# Reshaping a nanobody's interface with a DUF960 protein

The target was a DUF960 domain-containing protein from Ruminococcus.

Target sequence: MGYRFDGNKYITSGIEAEIPLAIQIMMFESLALMERKAGELDRLQVFRLTTTEKDGTFLLNIRHEQEIPEASMDFFMPVDAAINTKVYIIDDVDHVTMLLAEEY

Starting nanobody, numbered sequentially along its chain: DVQLVESGGGLVQAGGSLRLSCAASGFTFSDYYMYWGRQAPGKGREWVSGISHDGSFTAYASSVKGRFTISRDNAKNTLYLQMNNLKPEDTALYYCARFETIDGMITSYWGQGTQVTVSS

In silico complex, binder last:
Amino acid sequence: MGYRFDGNKYITSGIEAEIPLAIQIMMFESLALMERKAGELDRLQVFRLTTTEKDGTFLLNIRHEQEIPEASMDFFMPVDAAINTKVYIIDDVDHVTMLLAEEY
Amino acid sequence: DVQLVESGGGLVQAGGSLRLSCAASGFTFSDYYMYWGRQAPGKGREWVSGISHDGSFTAYASSVKGRFTISRDNAKNTLYLQMNNLKPEDTALYYCARFETIDGMITSYWGQGTQVTVSS
């Protein structure tokens, strides 16, 4: 018995306003990679988005973590603007929601 | 070899409709989230819409929301974009794409594109 994240997927208005579409897609796609790495998915998936700027160029680090079983992965992606926030993806069995941590 | 081949573009009057197709091969299509992007002359690439591997999640750029519909047919390895109420600002080369991860760096793999031109 593990969390499958296979219900209908929703995003909050905060995600729609603050997180570019490509990054939303990547975070959902990362669930499959986490399941492969960790063996099973925790109900709460945490994404820490931090941006480093050098010479007008932005590089986004996306750190995908879960608590049980403990696992983390890092991805890097060039972006047009700095993004520094925390995002959750939560499996509520009937549906899956992506939201900003401040909306929890 | 991964291949994404877009089709269905053309010249259409404002207010009209087009349906784009993207034939995928060389990978397990049903394992991947897919998306459409576009590039207008003299502009950078813009993300248009994305869809999860099973279709349970779709997302749209605000400029196309309510007018465009992304879909997929995993049995045919094909991604679609239904474009309704087209406007001159929708004129662009449209690409289908998937993400590719190399040593933790995310890049996009996309096809050659199909041209959409909307006249007033």

Every structure and effect on binding described here was computed, so each is a plausible estimate rather than a measurement.

## The CDR loops and target F28 and F76

Given G50A, G104F and M105I, the binder was predicted to bind worse than the starting design. In CDR2, G50 had grazed target L21 and I25. In CDR3, G104 had shared a backbone hydrogen bond with target F76, while M105 rested against target L59 and F76. Replacing glycine adds bulk and restricts the backbone, but this mutant could not be placed reliably, and no single swap could be blamed.

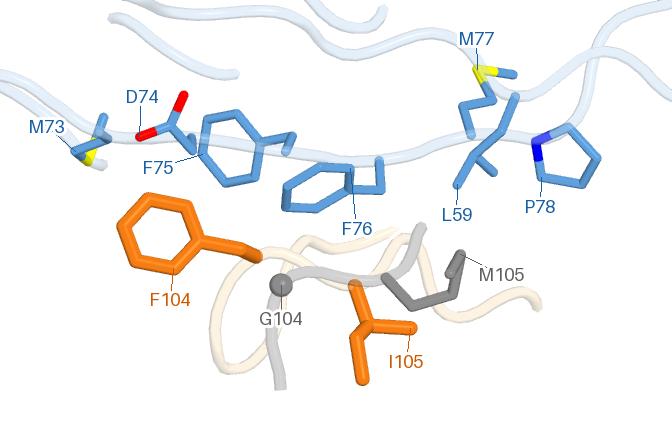
G104F and M105I overlaid on the earlier pose near target L59 and F76, with old side chains gray, new ones orange and target residues blue. These views use one predicted model apiece and draw its polar contacts as dashes; a bond that most other predictions lack is treated as absent in the text.

For the F57Q mutant, the predicted strength of binding shrank. The ring of F57 in CDR2 had lain against target K9, I11 and F28. Glutamine is polar and flexible, and probably could not replace that broad nonpolar face, although its own position was uncertain.

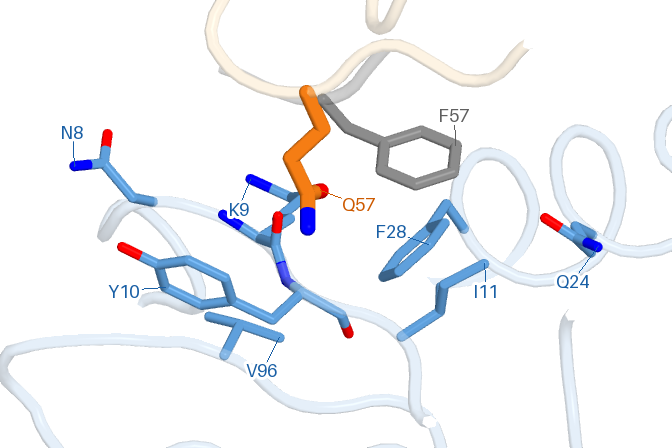
F57Q overlaid on the earlier pose near target K9, I11 and F28.

When Y33K and G50M were put into the binder, predicted affinity fell sharply. Y33 in CDR1 had covered target helix residues I25, F28 and E29, with binder G50 nearby. No dependable pose emerged, so either losing the ring or adding methionine's bulk could have been responsible.

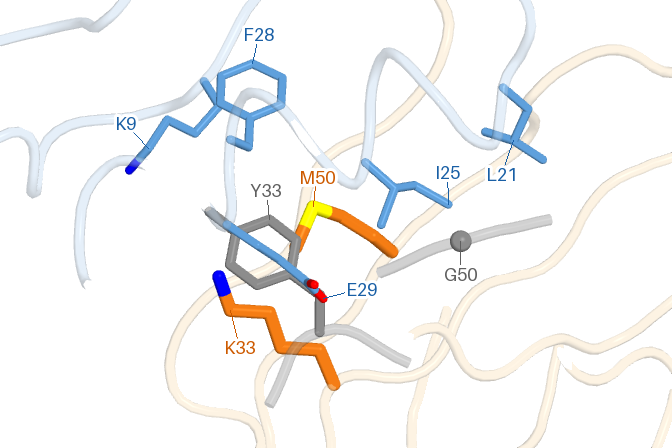
Y33K and G50M beside target I25, F28 and E29.

The predicted effect of G55S with T101V was favorable, and this mutant replaced the start as the best design so far. Binder position 55 made no lasting target contact before or after. V101 leaned on target F75 as threonine had, with a methyl in place of the hydroxyl, which plausibly suited an aromatic neighbor. Binder Y35 also gained packing against target I25, while binder F99 lost target M77. Neither swap was tested alone.

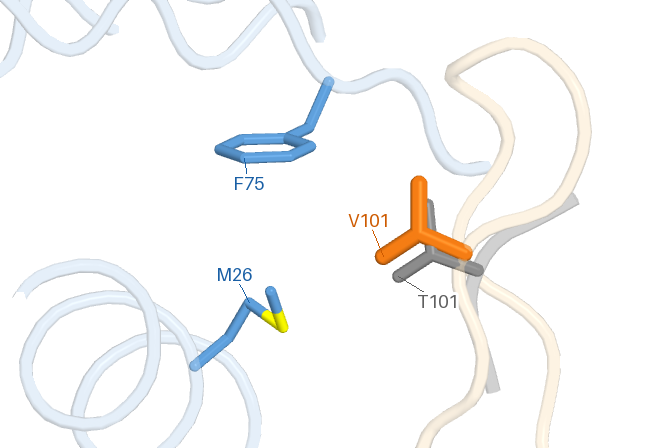
T101V beside target M26 and F75.

## Around target K9 and E29

Given S56K, the binder was expected to bind about as well as before, and the swap was set aside. S56 in CDR2 had hydrogen-bonded to target K9, including backbone to backbone. The longer lysine bonded instead to the backbone of target loop residue D6, apparently an even exchange of polar contacts.

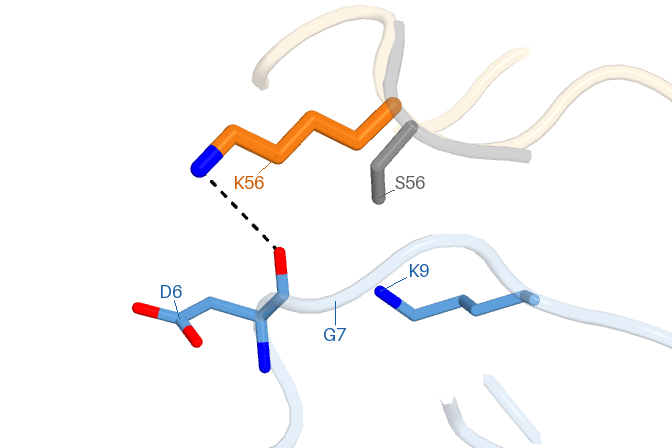
S56K beside target D6, G7 and K9.

For the mutant with Y33R, Y35L and G50Y, computed binding weakened. R33 formed a salt bridge with target E29 but gave up tyrosine's packing against target I25 and F28. Y35 had touched target I25 and hydrogen-bonded to E29; L35 held neither contact, and the new Y50 took up both. Other CDR2 contacts with target K9, I11 and L21 were lost, so the new bonds may have come at the expense of the surrounding fit.

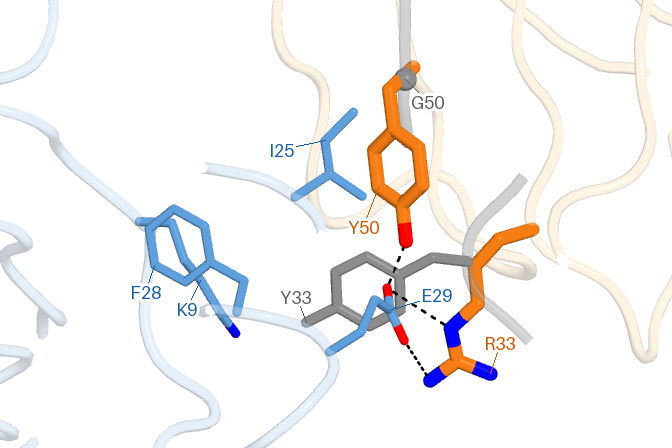
Y33R and G50Y beside target I25, F28 and E29.

## The nonpolar surface of the target's helix and strands

When H53D, V101R and M105R went in together, predicted affinity fell steeply. Binder H53 had no stable target partner, whereas V101 and M105 had rested on target F75 and F76, respectively. Charged arginines were probably a poor match for that aromatic stretch of strand, though the complex was too uncertain to show their contacts.

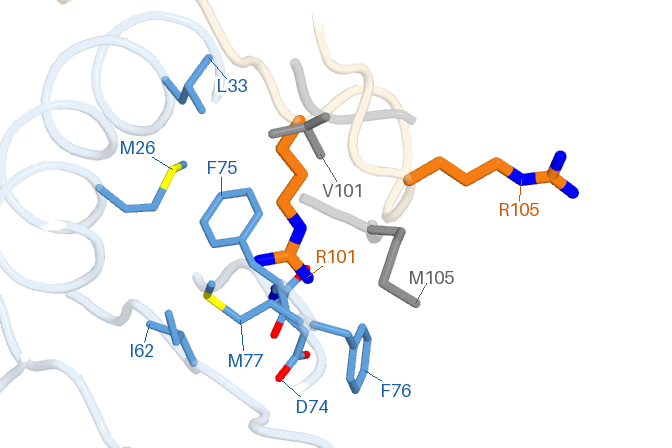
V101R and M105R overlaid on the earlier pose near target F75 and F76.

The modelled effect of Y33F, F57L and G104R was strongly detrimental, leaving no trustworthy pose. The swaps removed a hydroxyl from the ring lying on target I25, F28 and E29, took away the ring against target K9 and I11, and enlarged the glycine paired with target F76. Their individual costs could not be separated.

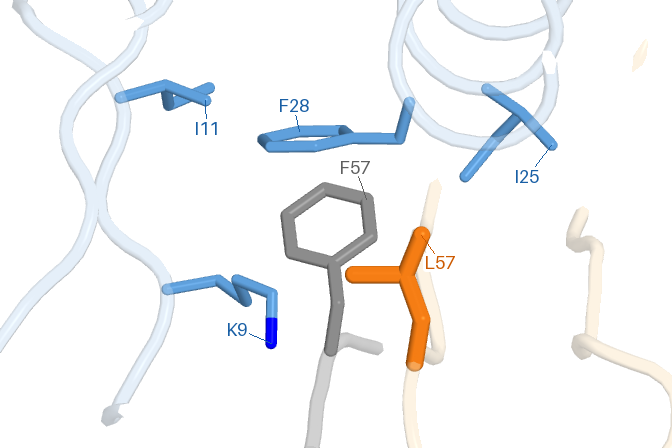
F57L beside target K9, I11, I25 and F28.

Given Y35H, F99K and I106L, the binder was predicted to bind far worse, and its placement was unresolved. Y35 had contacted target I25 and E29, F99 had covered target A22 and M26, and I106 had nestled among target M26, F75 and M77. Putting lysine's charge on this largely nonpolar surface was one plausible cause.

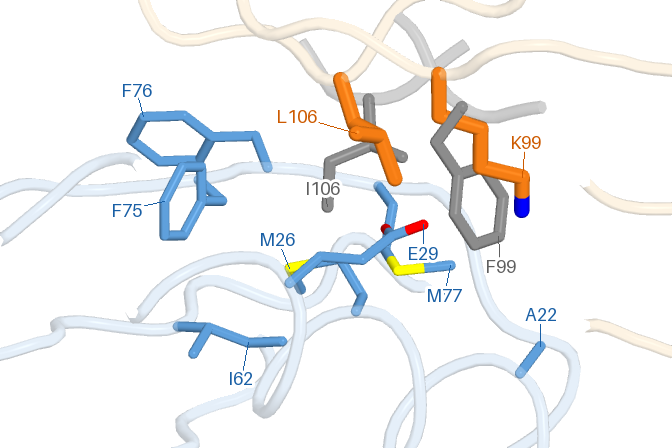
I106L and F99K beside target A22, M26, F75 and M77.

For the F57M mutant, the predicted strength of binding shrank greatly, and no reliable arrangement replaced the ring's contacts with target K9, I11 and F28. Methionine is nonpolar, so this single swap suggested that hydrophobicity was not enough. The site seemed to need phenylalanine's flat, rigid shape as well.

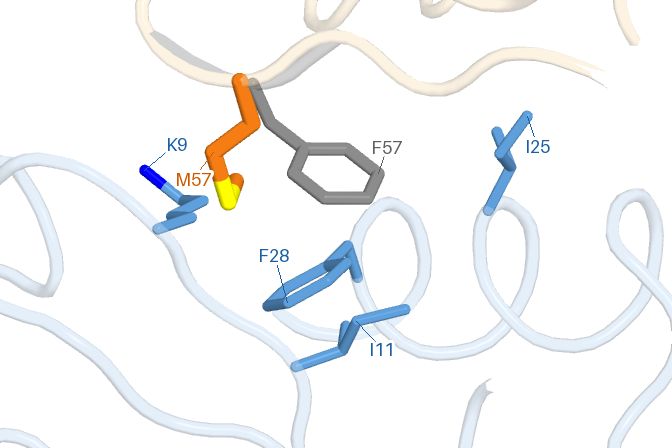
F57M overlaid on the earlier pose near target K9, I11 and F28.

When Y32T, S56R and I106L were introduced, computed affinity fell. T32 lost tyrosine's glancing contact with target E29, and R56 merely brushed target D6 where serine had bonded to target K9. L106 kept the backbone bond to target F76 and the packing against M26 and M77, but lost F75, perhaps because leucine branches farther from the backbone. Binder F57 and A59 also slipped off target I11 and L21, respectively.

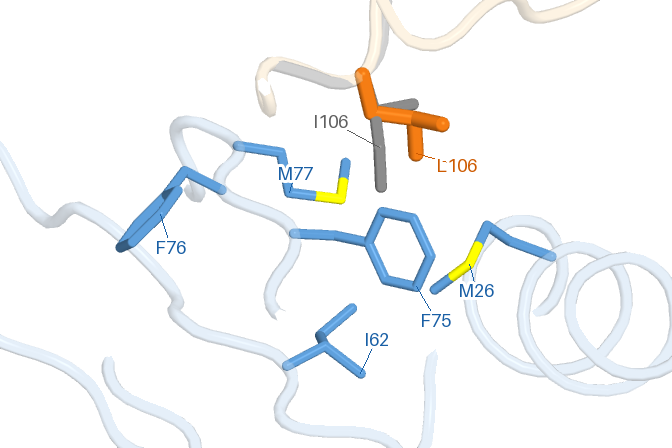
I106L beside target M26, F75, F76 and M77.

The predicted effect of F99W, M105F and I106W was detrimental. W99 kept target M26 but lost A22, and F105 stayed on target F76. W106 preserved its backbone bond and reached target E29 and L33 while leaving M77. Binder F57 also lost target I11, hinting that the larger CDR3 side chains disturbed the fit elsewhere.

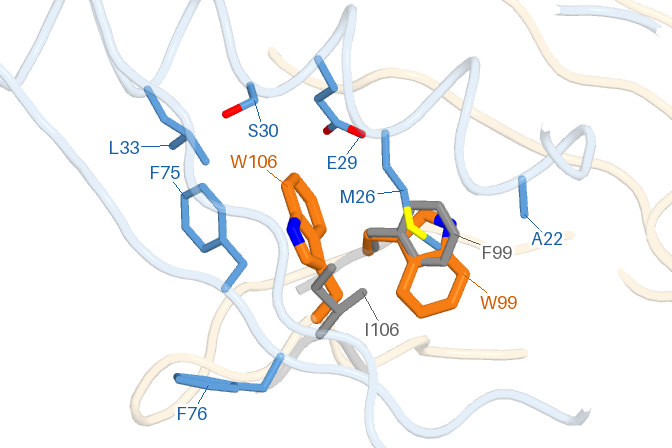
I106W and F99W beside target A22, M26, L33 and F75.

## The target helix from L21 to E29

Given Y35L alone, the binder was predicted to bind far better, and this became the best design so far. Tyrosine had touched target I25 and hydrogen-bonded to E29, whereas leucine settled against target L21 and A22. Binder W47 gained target L21 as binder A59 lost it, and binder Y33 exchanged target F28 for M26. A backbone hydrogen bond to target E29 passed from binder Y33 to H53.

The smaller nonpolar side chain may have let the helix sit more comfortably, even at the price of a hydrogen bond. The same swap had appeared in a losing mutant alongside Y33R and G50Y, which showed how companions can hide a useful change.

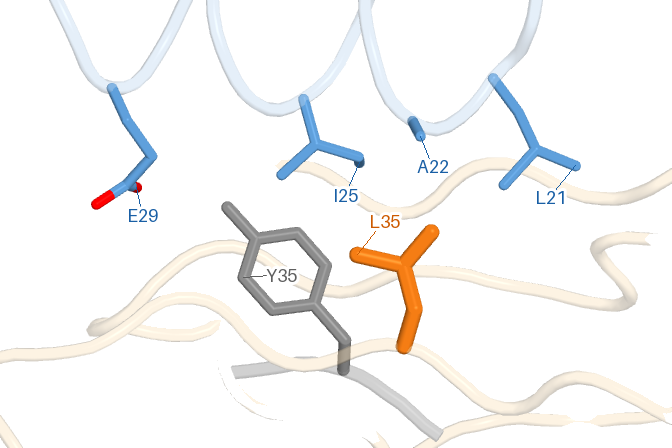
Y35L beside target L21, A22, I25 and E29.

For the mutant with L35Y and F57Y, predicted binding became much weaker. The restored Y35 returned to target I25, and binder W47 lost target L21. Y57 retained most of phenylalanine's packing, with a hydrogen bond to target Q24 in place of packing there. Undoing the leucine could have explained the drop, so the effect of F57Y itself remained open.

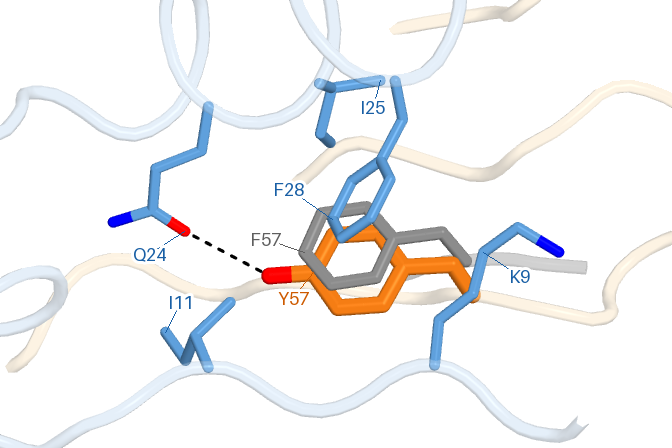
F57Y beside target K9, I11, Q24 and F28.

## CDR2, CDR3 and the target loop at D6

When S56K, D103R and S108P were put in, predicted affinity rose, and all three were carried into the best design so far. Where serine had hydrogen-bonded to target K9, K56 bonded to the backbones of target D6 and K9 and lay against N8. Binder positions 103 and 108 had no persistent target contact before or after, though proline might have stiffened CDR3.

Binder Y33 left target M26 and recovered F28 and its backbone bond to E29, while binder F99 gained target I25 and binder L35 lost target L21. Since S56K alone had been neutral in an earlier design, the gain could not be assigned to lysine.

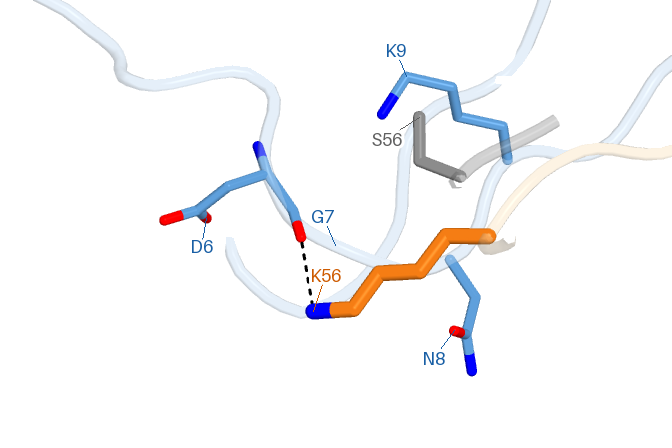
S56K beside target D6, N8 and K9.

The computed effect of L35Y, K56S and M105L was strongly detrimental. Y35 still touched target I25, as leucine by then did, and regained its hydrogen bond to E29. S56 bonded to target K9 but gave up D6 and N8, and L105 kept target F76 but lost L59. Binder W47 and F57 also lost target L21 and Q24, respectively. Once again, restoring tyrosine at 35 accompanied a large decline.

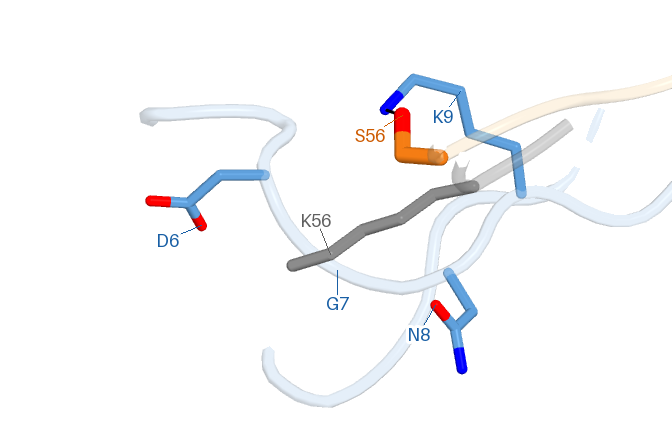
K56S beside target D6, N8 and K9.

## Around target A22 and I25

Given I51F, the binder was expected to bind far worse. Both side chains at this CDR2 position only skimmed target I25, so direct contacts did not explain the result. Binder Y33 lost its backbone bond to target E29 and binder K56 left target N8, suggesting that the larger ring had disturbed the loops indirectly.

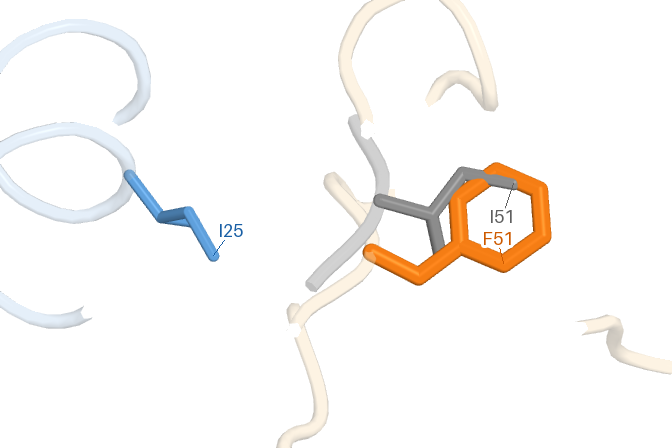
I51F beside target I25.

For the mutant with K56S, F99Y and M105L, the predicted strength of binding persisted, and the swaps were not kept. Y99 stayed against target I25 and M26 and hydrogen-bonded to the backbone of A22, where phenylalanine had simply packed. S56 held target K9 but lost D6 and N8, and L105 lost target L59. Tolerance of K56S and M105L here pointed toward L35Y as the cause of their earlier poor showing, unless Y99 was compensating.

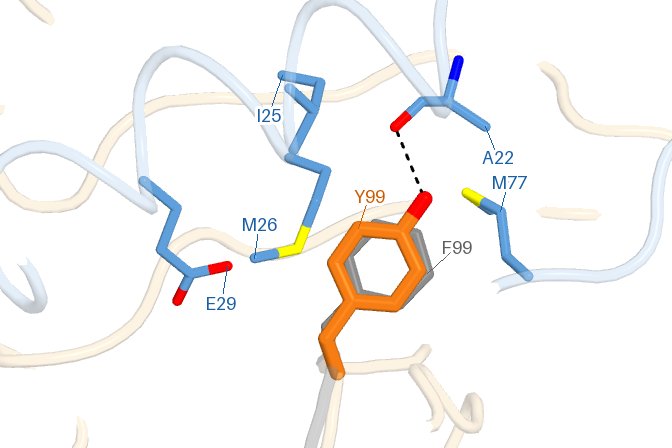
F99Y beside target A22, I25 and M26.

When G50L and F57T were introduced, predicted affinity fell sharply, with no credible pose. Leucine added bulk where glycine had just reached target L21 and I25. Small, polar threonine replaced a ring spanning target K9, I11, Q24, I25 and F28. The result fitted a need for that ring, although crowding at binder position 50 could also have contributed.

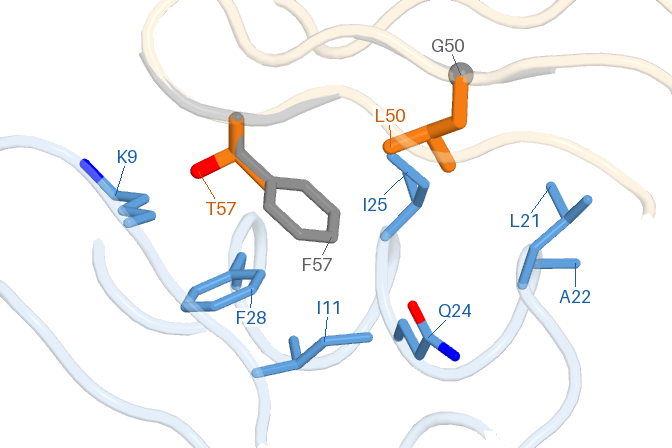
F57T and G50L overlaid on the earlier pose near target K9, L21, I25 and F28.

## The whole interface

The best design overall carried Y35L, G55S, S56K, T101V, D103R and S108P. It was predicted to bind far better than the start, with a confidently modelled interface.

Final sequence: DVQLVESGGGLVQAGGSLRLSCAASGFTFSDYYMLWGRQAPGKGREWVSGISHDSKFTAYASSVKGRFTISRDNAKNTLYLQMNNLKPEDTALYYCARFEVIRGMITPYWGQGTQVTVSS

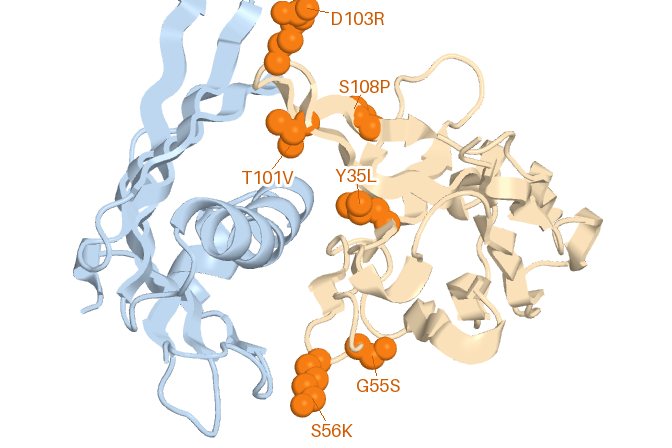
The final complex, with the target pale blue, the binder pale orange and side chains that differ from the start as orange spheres.

The predictions favored a closely fitted, mostly nonpolar binder surface. Along the target helix, that meant binder Y33, W47 and an aromatic residue at 99, with leucine at 35 as the clearest single gain. They favored phenylalanine at binder position 57, bridging target K9 and I11 to the helix. Along target F75 to M77, they favored moderately sized nonpolar side chains at binder positions 101, 105 and 106, with binder G104 and I106 pairing with the backbone of target F76. Among the polar contacts, binder position 56 accepted lysine or serine, and binder K65 formed a salt bridge with target E16.

The predictions disfavored removing the binder's ring at 57, restoring tyrosine at 35 and placing phenylalanine at 51. Mutants that replaced binder G50 or G104, put charges at 33, 99, 101 or 105, or loaded CDR3 with tryptophans also fared worse, though those warnings rested only on combined swaps.